The target is a DUF7684 domain-containing protein from Pseudomonadota.

Target sequence: MRYAHICLLNVFMKIEYLNIKPNAENLSVLSSEPFRAIVVVEEPVSPEWRHNLSRSLVKAGCLYMMAWGIEASSWDDSVDHANLEAFSYGDIPKEKCVMTTWHDNEPLEAVFTYSKRLAHHPVLDLEKTVIVHIASTSKESDYLSMYIDI

Starting nanobody, numbered sequentially along the chain: QVQLVESGGSLVQPGGSLRLSCAASGRISSSNPMGWFRQAPGKEREFVAAIKGSGRLTNYADSAKGRFTLSRDNTKNTVYLQMNSLKPDDTAVYYCAASDGHSVLQYEEFYDYWGQGTQVTVSS

The predicted pose of the binder on its target:
Amino acid sequence: MRYAHICLLNVFMKIEYLNIKPNAENLSVLSSEPFRAIVVVEEPVSPEWRHNLSRSLVKAGCLYMMAWGIEASSWDDSVDHANLEAFSYGDIPKEKCVMTTWHDNEPLEAVFTYSKRLAHHPVLDLEKTVIVHIASTSKESDYLSMYIDI
Amino acid sequence: QVQLVESGGSLVQPGGSLRLSCAASGRISSSNPMGWFRQAPGKEREFVAAIKGSGRLTNYADSAKGRFTLSRDNTKNTVYLQMNSLKPDDTAVYYCAASDGHSVLQYEEFYDYWGQGTQVTVSS
């Protein structure tokens, strides 16, 4: 009985972590299902690199992107632009529309709370969340523990 | 706390032009998308166009491309829809919409605030 509820909670709390070095070459983001992305930007990147990663996120099936950190509003714009661009600025199918937000003047923990409790897509249930951490140093254990414990 | 006020709807002849305005009040800022939807009698409300920020991103429905131009006055928090080469099929109530999110999206489910509408009639 409790196993079925635990499995459902684990599906809604499915969390992954991806560290990407600033301006790294050969970006590849892959996912077998639609997902939320929490883009945590700890270091500056070139605009062209930001646009390329934004395209990769959309192509991989990101449907909700929350940006926090350096130039968070520019990351929001870049993902929104990438979604439009993927459909040649024509009609985007409703189930392919990417929701975006950016968050400043609040701790990263608040963005994680937003992701777990409030970041739902109007058309699809998103069961997977990816922390996309743009930094020279990995924080995988810290960030995964923070997200799980909220 | 957010209000959207449309104006500029009128009766025009085919081939004519109109400019619709929508002024936003409350917490809607230039970073929040604003746009236009329309609903013809007996039809579902459909997307026309949306704009974000200083105009960096715009999105037009296929039916609006080439004939309609959306612009935004950053100082007045007001969007304008310039409609040219109007056709009878453009007859509808035009609704202004805005979102708490930051994406320019083309479905009404993604917009949180709505105006009361302004009637555009293109008589044959």

All structures and binding effects described here are inferred by computation, not observed in experiments.

## Candidate 1: L57->H

In the nanobody's CDR2, L57 rests against target D80 and H81. L57->H is predicted to be severely damaging. No reliable binding geometry emerges, so the cause is uncertain, though a rigid ring may fit here less readily than a flexible chain.

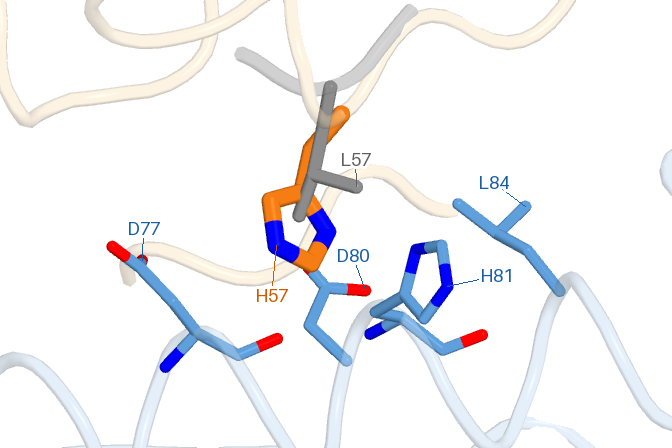
L57->H laid onto the starting pose, with the old side chain gray, the new one orange, and target D77, D80, H81 and L84 blue. Here and below, any dashes link polar atoms that lie close in one sampled model; the text goes by what most predictions agree on, which may be fewer bonds.

## Candidate 2: N59->D and Y107->F

Binder N59 touches target L84, while Y107 in CDR3 lies along target I92, P93, K94 and C97, hydrogen bonding to the I92 and K94 backbone. With N59->D and Y107->F, the candidate is a much poorer predicted binder and cannot be placed with confidence. The added negative charge, the missing hydroxyl or both could be responsible.

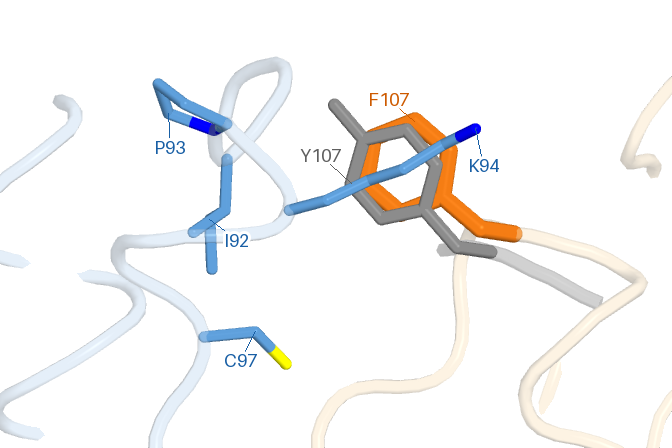
Y107->F beside target I92, P93, K94 and C97.

## Candidate 3: Q106->L

Binder Q106 contacts target D91 and I92 and hydrogen bonds to the I92 backbone. Q106->L is predicted to be highly damaging. The complex is left ill-defined, perhaps because leucine cannot satisfy the polar groups of this loop.

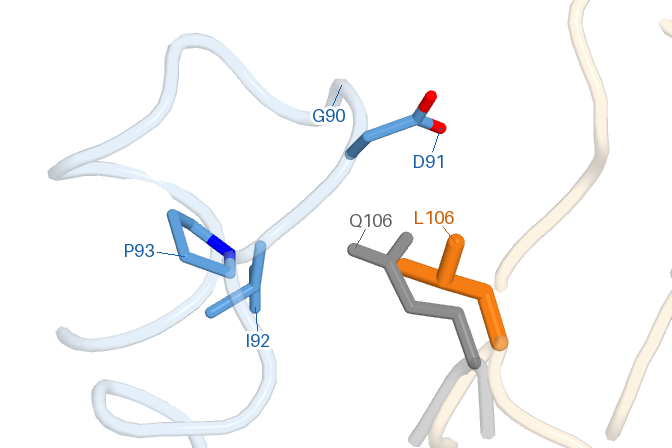
Q106->L beside target G90, D91, I92 and P93.

## Candidate 4: L105->S

Binder L105 leans on target C97. L105->S is predicted to be tolerated, with no clear gain, and is not kept. Serine only grazes C97. Binder S103 loses its hydrogen bonds to the target, but new contacts from binder K52 and S54 around target D77 may compensate.

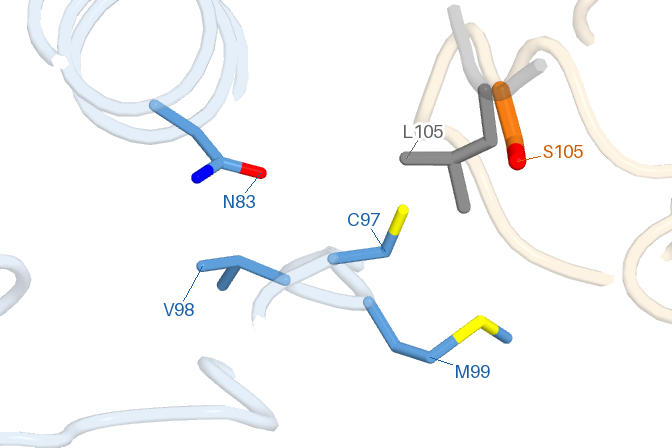
L105->S near target N83, C97, V98 and M99.

## Candidate 5: T58->Y

Binder T58 scarcely reaches target L84. T58->Y gives a poorer predicted binder. Tyrosine finds no lasting partner, and binder K65, H102 and V104 each lose a hydrogen bond, for reasons the local contacts do not reveal.

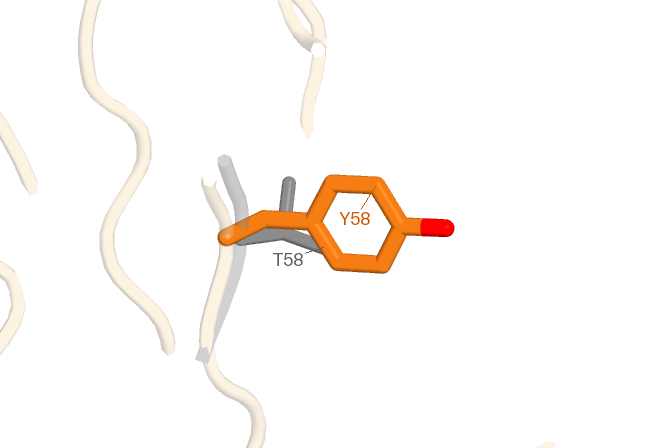
T58->Y, with no target residue close enough to be drawn.

## Candidate 6: E109->D

Binder E109 both lies against target K94 and forms a salt bridge with it. E109->D is predicted to be damaging. The bridge survives, but this residue's packing is lost, as are hydrogen bonds from binder K65 and V104. Length appears to matter as well as charge.

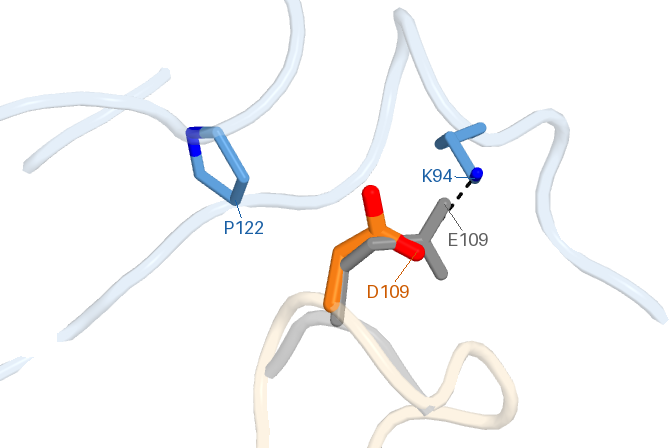
E109->D beside target K94 and P122.

## Candidate 7: R56->P and V104->T

Binder R56 forms a salt bridge with target D77, while binder V104 touches target L84 and bonds through its backbone to target D80. Combining R56->P with V104->T makes a poorer predicted binder. Proline merely brushes target H81, threonine has no stable contact, and target D77 also loses its bridge to binder K52. Weaker charge pairing is a plausible cause, but the mutations cannot be judged separately.

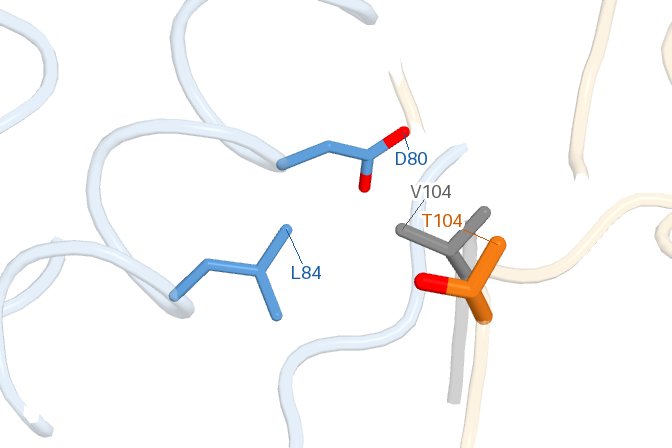
V104->T near target D80 and L84.

## Candidate 8: S103->Q

Binder S103 hydrogen bonds to the target's T100 side chain and to its backbone at V98 and T100. S103->Q is predicted to be damaging. Glutamine keeps the V98 bond and reaches target D80 and N83, but the nanobody shifts and its H102 loses backbone pairing with target T100. The side chain is probably too long for this space.

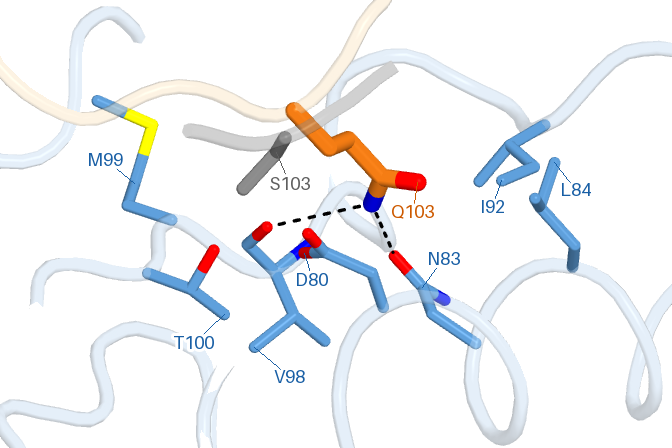
S103->Q among target residues including D80, N83, V98 and T100.

## Candidate 9: N59->L and Y107->K

N59->L alters the binder's contact with target L84, and Y107->K replaces the ring lying along the target loop from I92 to C97. The result is a poorer predicted binder. Leucine still meets L84, while lysine exchanges tyrosine's packing and backbone bonds for a salt bridge to target D91. That may be an unfavorable trade, although either mutation could contribute.

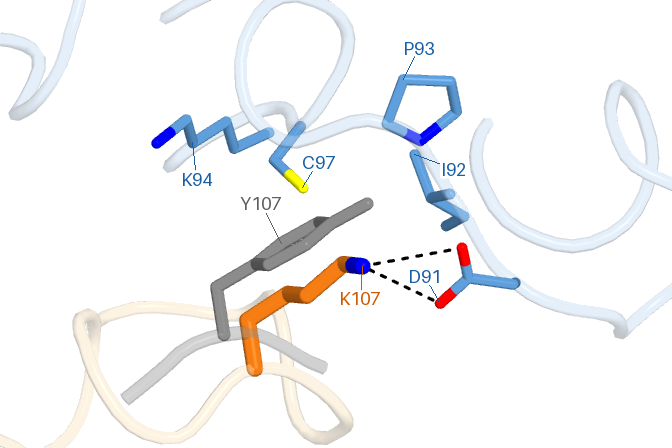
Y107->K beside target D91, I92, P93, K94 and C97.

## Candidate 10: N59->F

Binder N59, which touches target L84, now changes alone. N59->F is predicted to be damaging. The ring keeps that contact, but binder H102, S103 and V104 each lose a hydrogen bond, suggesting that the bulk disturbs the seating of CDR3.

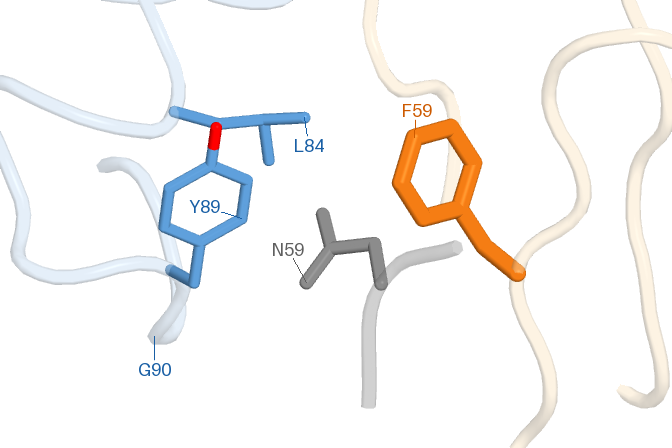
N59->F near target L84, Y89 and G90.

## Candidate 11: L105->F

The baseline is still the starting nanobody, whose L105 contacts target C97. L105->F is predicted to be advantageous and enters the baseline. Phenylalanine covers target V98 as well as C97. This broader nonpolar contact may outweigh polar losses elsewhere, including the bridge between binder K52 and target D77.

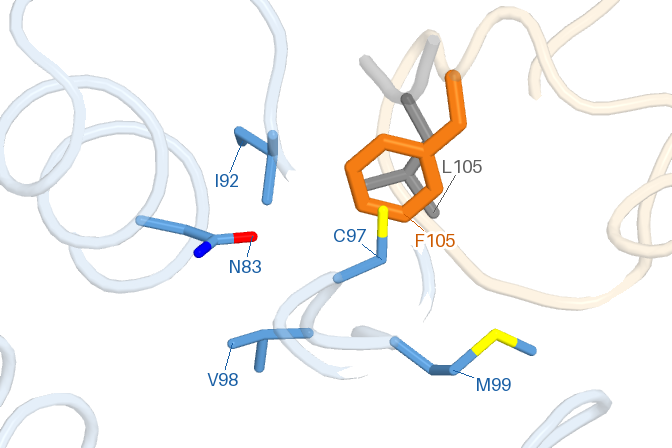
L105->F among target N83, I92, C97, V98 and M99.

## Candidate 12: R56->Y and G101->Y

Binder R56 pairs with the charge of target D77, and binder G101 skims target M99, T100 and T101. Together, R56->Y and G101->Y are predicted to be tolerated, leaving the baseline unchanged. Y56 presses against D77 and hydrogen bonds to it, while Y101 meets target T101. These contacts may roughly offset the lost salt bridge.

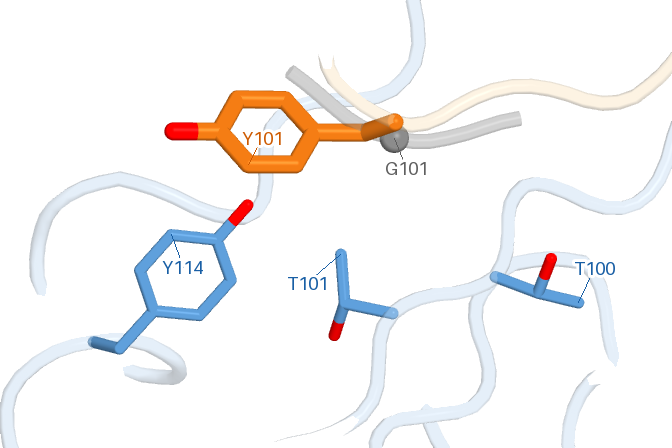
G101->Y near target T100, T101 and Y114.

## Candidate 13: G101->A

G101->A adds a methyl group where the binder only lightly touches the target strand from M99 to T101. This candidate is a better predicted binder and becomes the baseline. Alanine settles against target M99, and binder K52 regains its bridge to target D77. The methyl probably fills a small gap and may also stiffen CDR3.

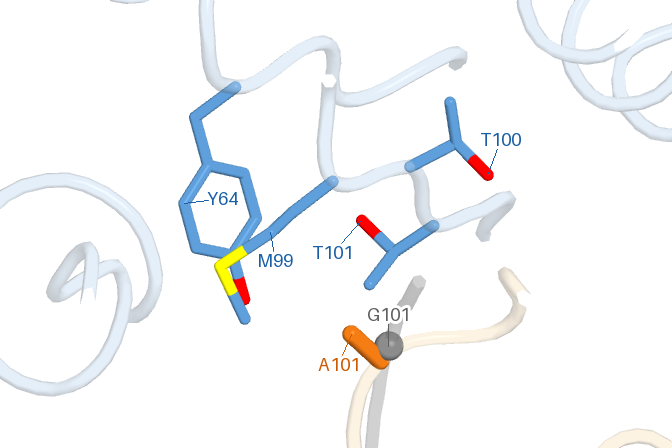
G101->A near target Y64, M99, T100 and T101.

## Candidate 14: H102->T and S103->Q

Binder H102 pairs backbone to backbone with target T100 and lies against target T101 and W102. Binder S103 hydrogen bonds to target D80, V98 and T100. H102->T with S103->Q is predicted to be damaging. Threonine hardly reaches T100, glutamine turns to target D80 and N83, and the salt bridges to target D77 disappear. The pair seems to loosen the hold on the strand.

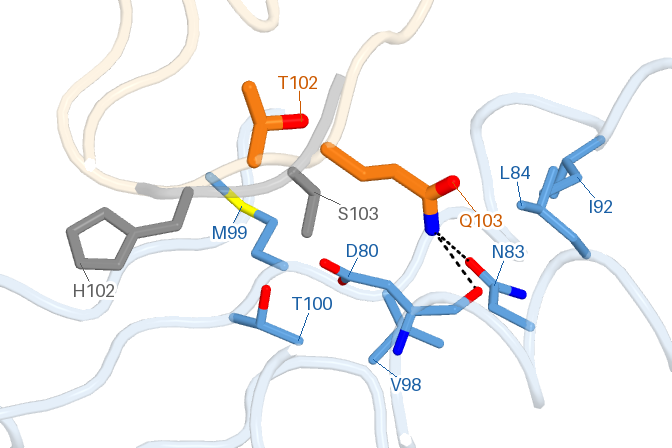
S103->Q and H102->T with target residues including D80, N83, M99 and T100.

## Candidate 15: F110->D

Binder F110 nestles among target C97, M99, H121, P122 and V123. F110->D yields a far poorer predicted binder, with no dependable bound arrangement. A small carboxylate is unlikely to replace an aromatic ring on this largely nonpolar patch, where burying a charge would be costly.

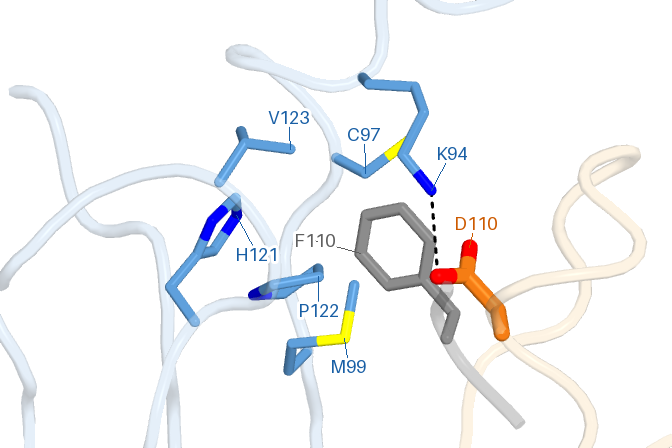
F110->D among target K94, C97, M99, H121, P122 and V123.

## Candidate 16: L57->R

In the current baseline, binder L57 touches target L84. L57->R is predicted to be advantageous and is carried forward. Arginine retains that contact and adds a salt bridge to target D80, although binder A101 and S103 lose some interactions. Its flexible stem and charged tip appear to suit this mixed surface better than the shorter, mostly neutral histidine tried earlier.

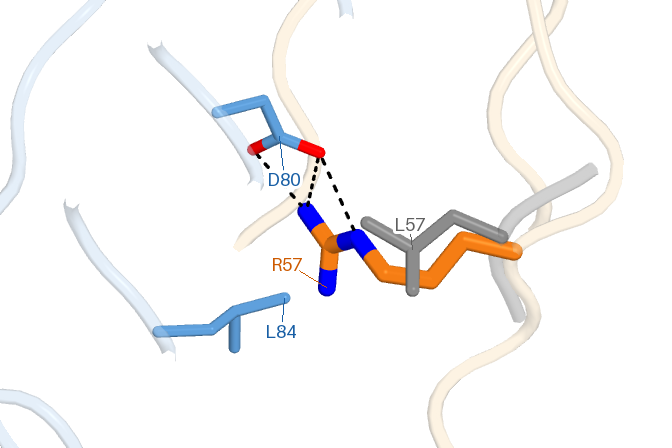
L57->R beside target D80 and L84.

## Candidate 17: P33->G and S103->N

Binder P33 in CDR1 has no persistent target contact, while binder S103 now touches target M99 and bonds to the backbone of target T100. With P33->G and S103->N, the candidate is a better predicted binder, and both mutations are kept. Glycine likewise has no steady partner. Asparagine fits against target D80, M99 and T100, hydrogen bonding to the D80 and T100 side chains and the V98 and T100 backbone. An amide shorter than glutamine's plausibly suits this site, but an indirect benefit from glycine cannot be excluded.

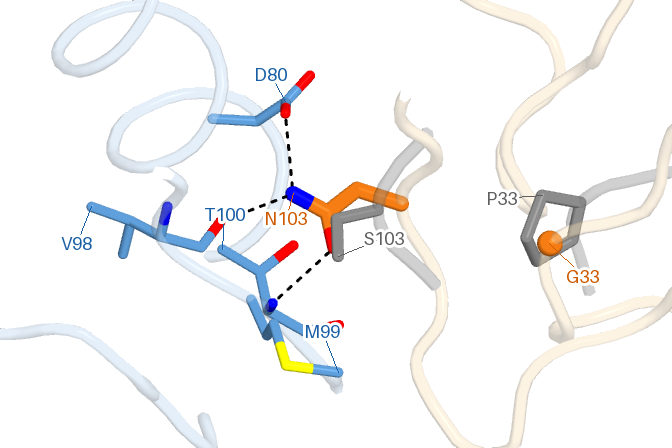
S103->N and P33->G, with target D80, V98, M99 and T100.

## The resulting design

The best design is candidate 17, which carries P33->G, L57->R, G101->A, S103->N and L105->F. It is a far better predicted binder than the starting nanobody, and its interface is modelled with confidence.

Final sequence: QVQLVESGGSLVQPGGSLRLSCAASGRISSSNGMGWFRQAPGKEREFVAAIKGSGRRTNYADSAKGRFTLSRDNTKNTVYLQMNSLKPDDTAVYYCAASDAHNVFQYEEFYDYWGQGTQVTVSS

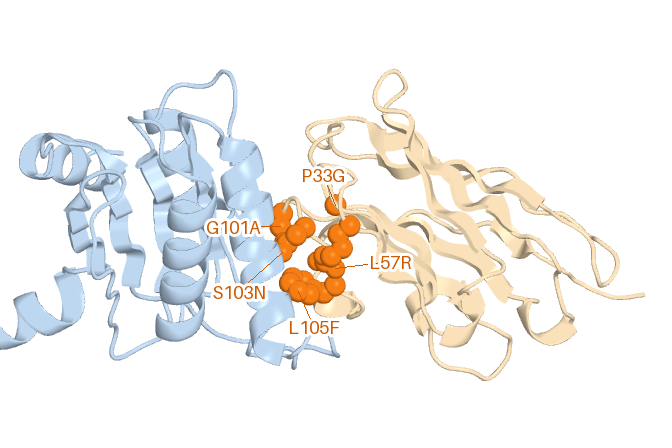
The whole final complex, with the target pale blue, the binder pale orange and the side chains that differ from the start as orange spheres.

## What the target wants

The predictions favor positive charge in CDR2, where binder K52, R56 and R57 face the target's helical residues D76, D77 and D80. Along the target strand from M99 to W102, they favor a close fit from CDR3: a small alanine at binder position 101, histidine with intact backbone pairing at 102, and a compact hydrogen-bonding side chain at 103. Around target C97 and M99, aromatic rings are preferred at binder positions 105 and 110. Near target I92 and K94, the models support keeping the binder's polar Q106, hydroxyl-bearing Y107 and full-length E109.

The single mutations predicted to be most damaging put histidine at binder position 57, leucine at 106 or aspartate at 110. Aromatic bulk at 58 or 59, glutamine at 103 and a shorter acid at 109 are also disfavored. Overall, the predictions reward added packing or charge pairing that leaves CDR3 seated on the target strand.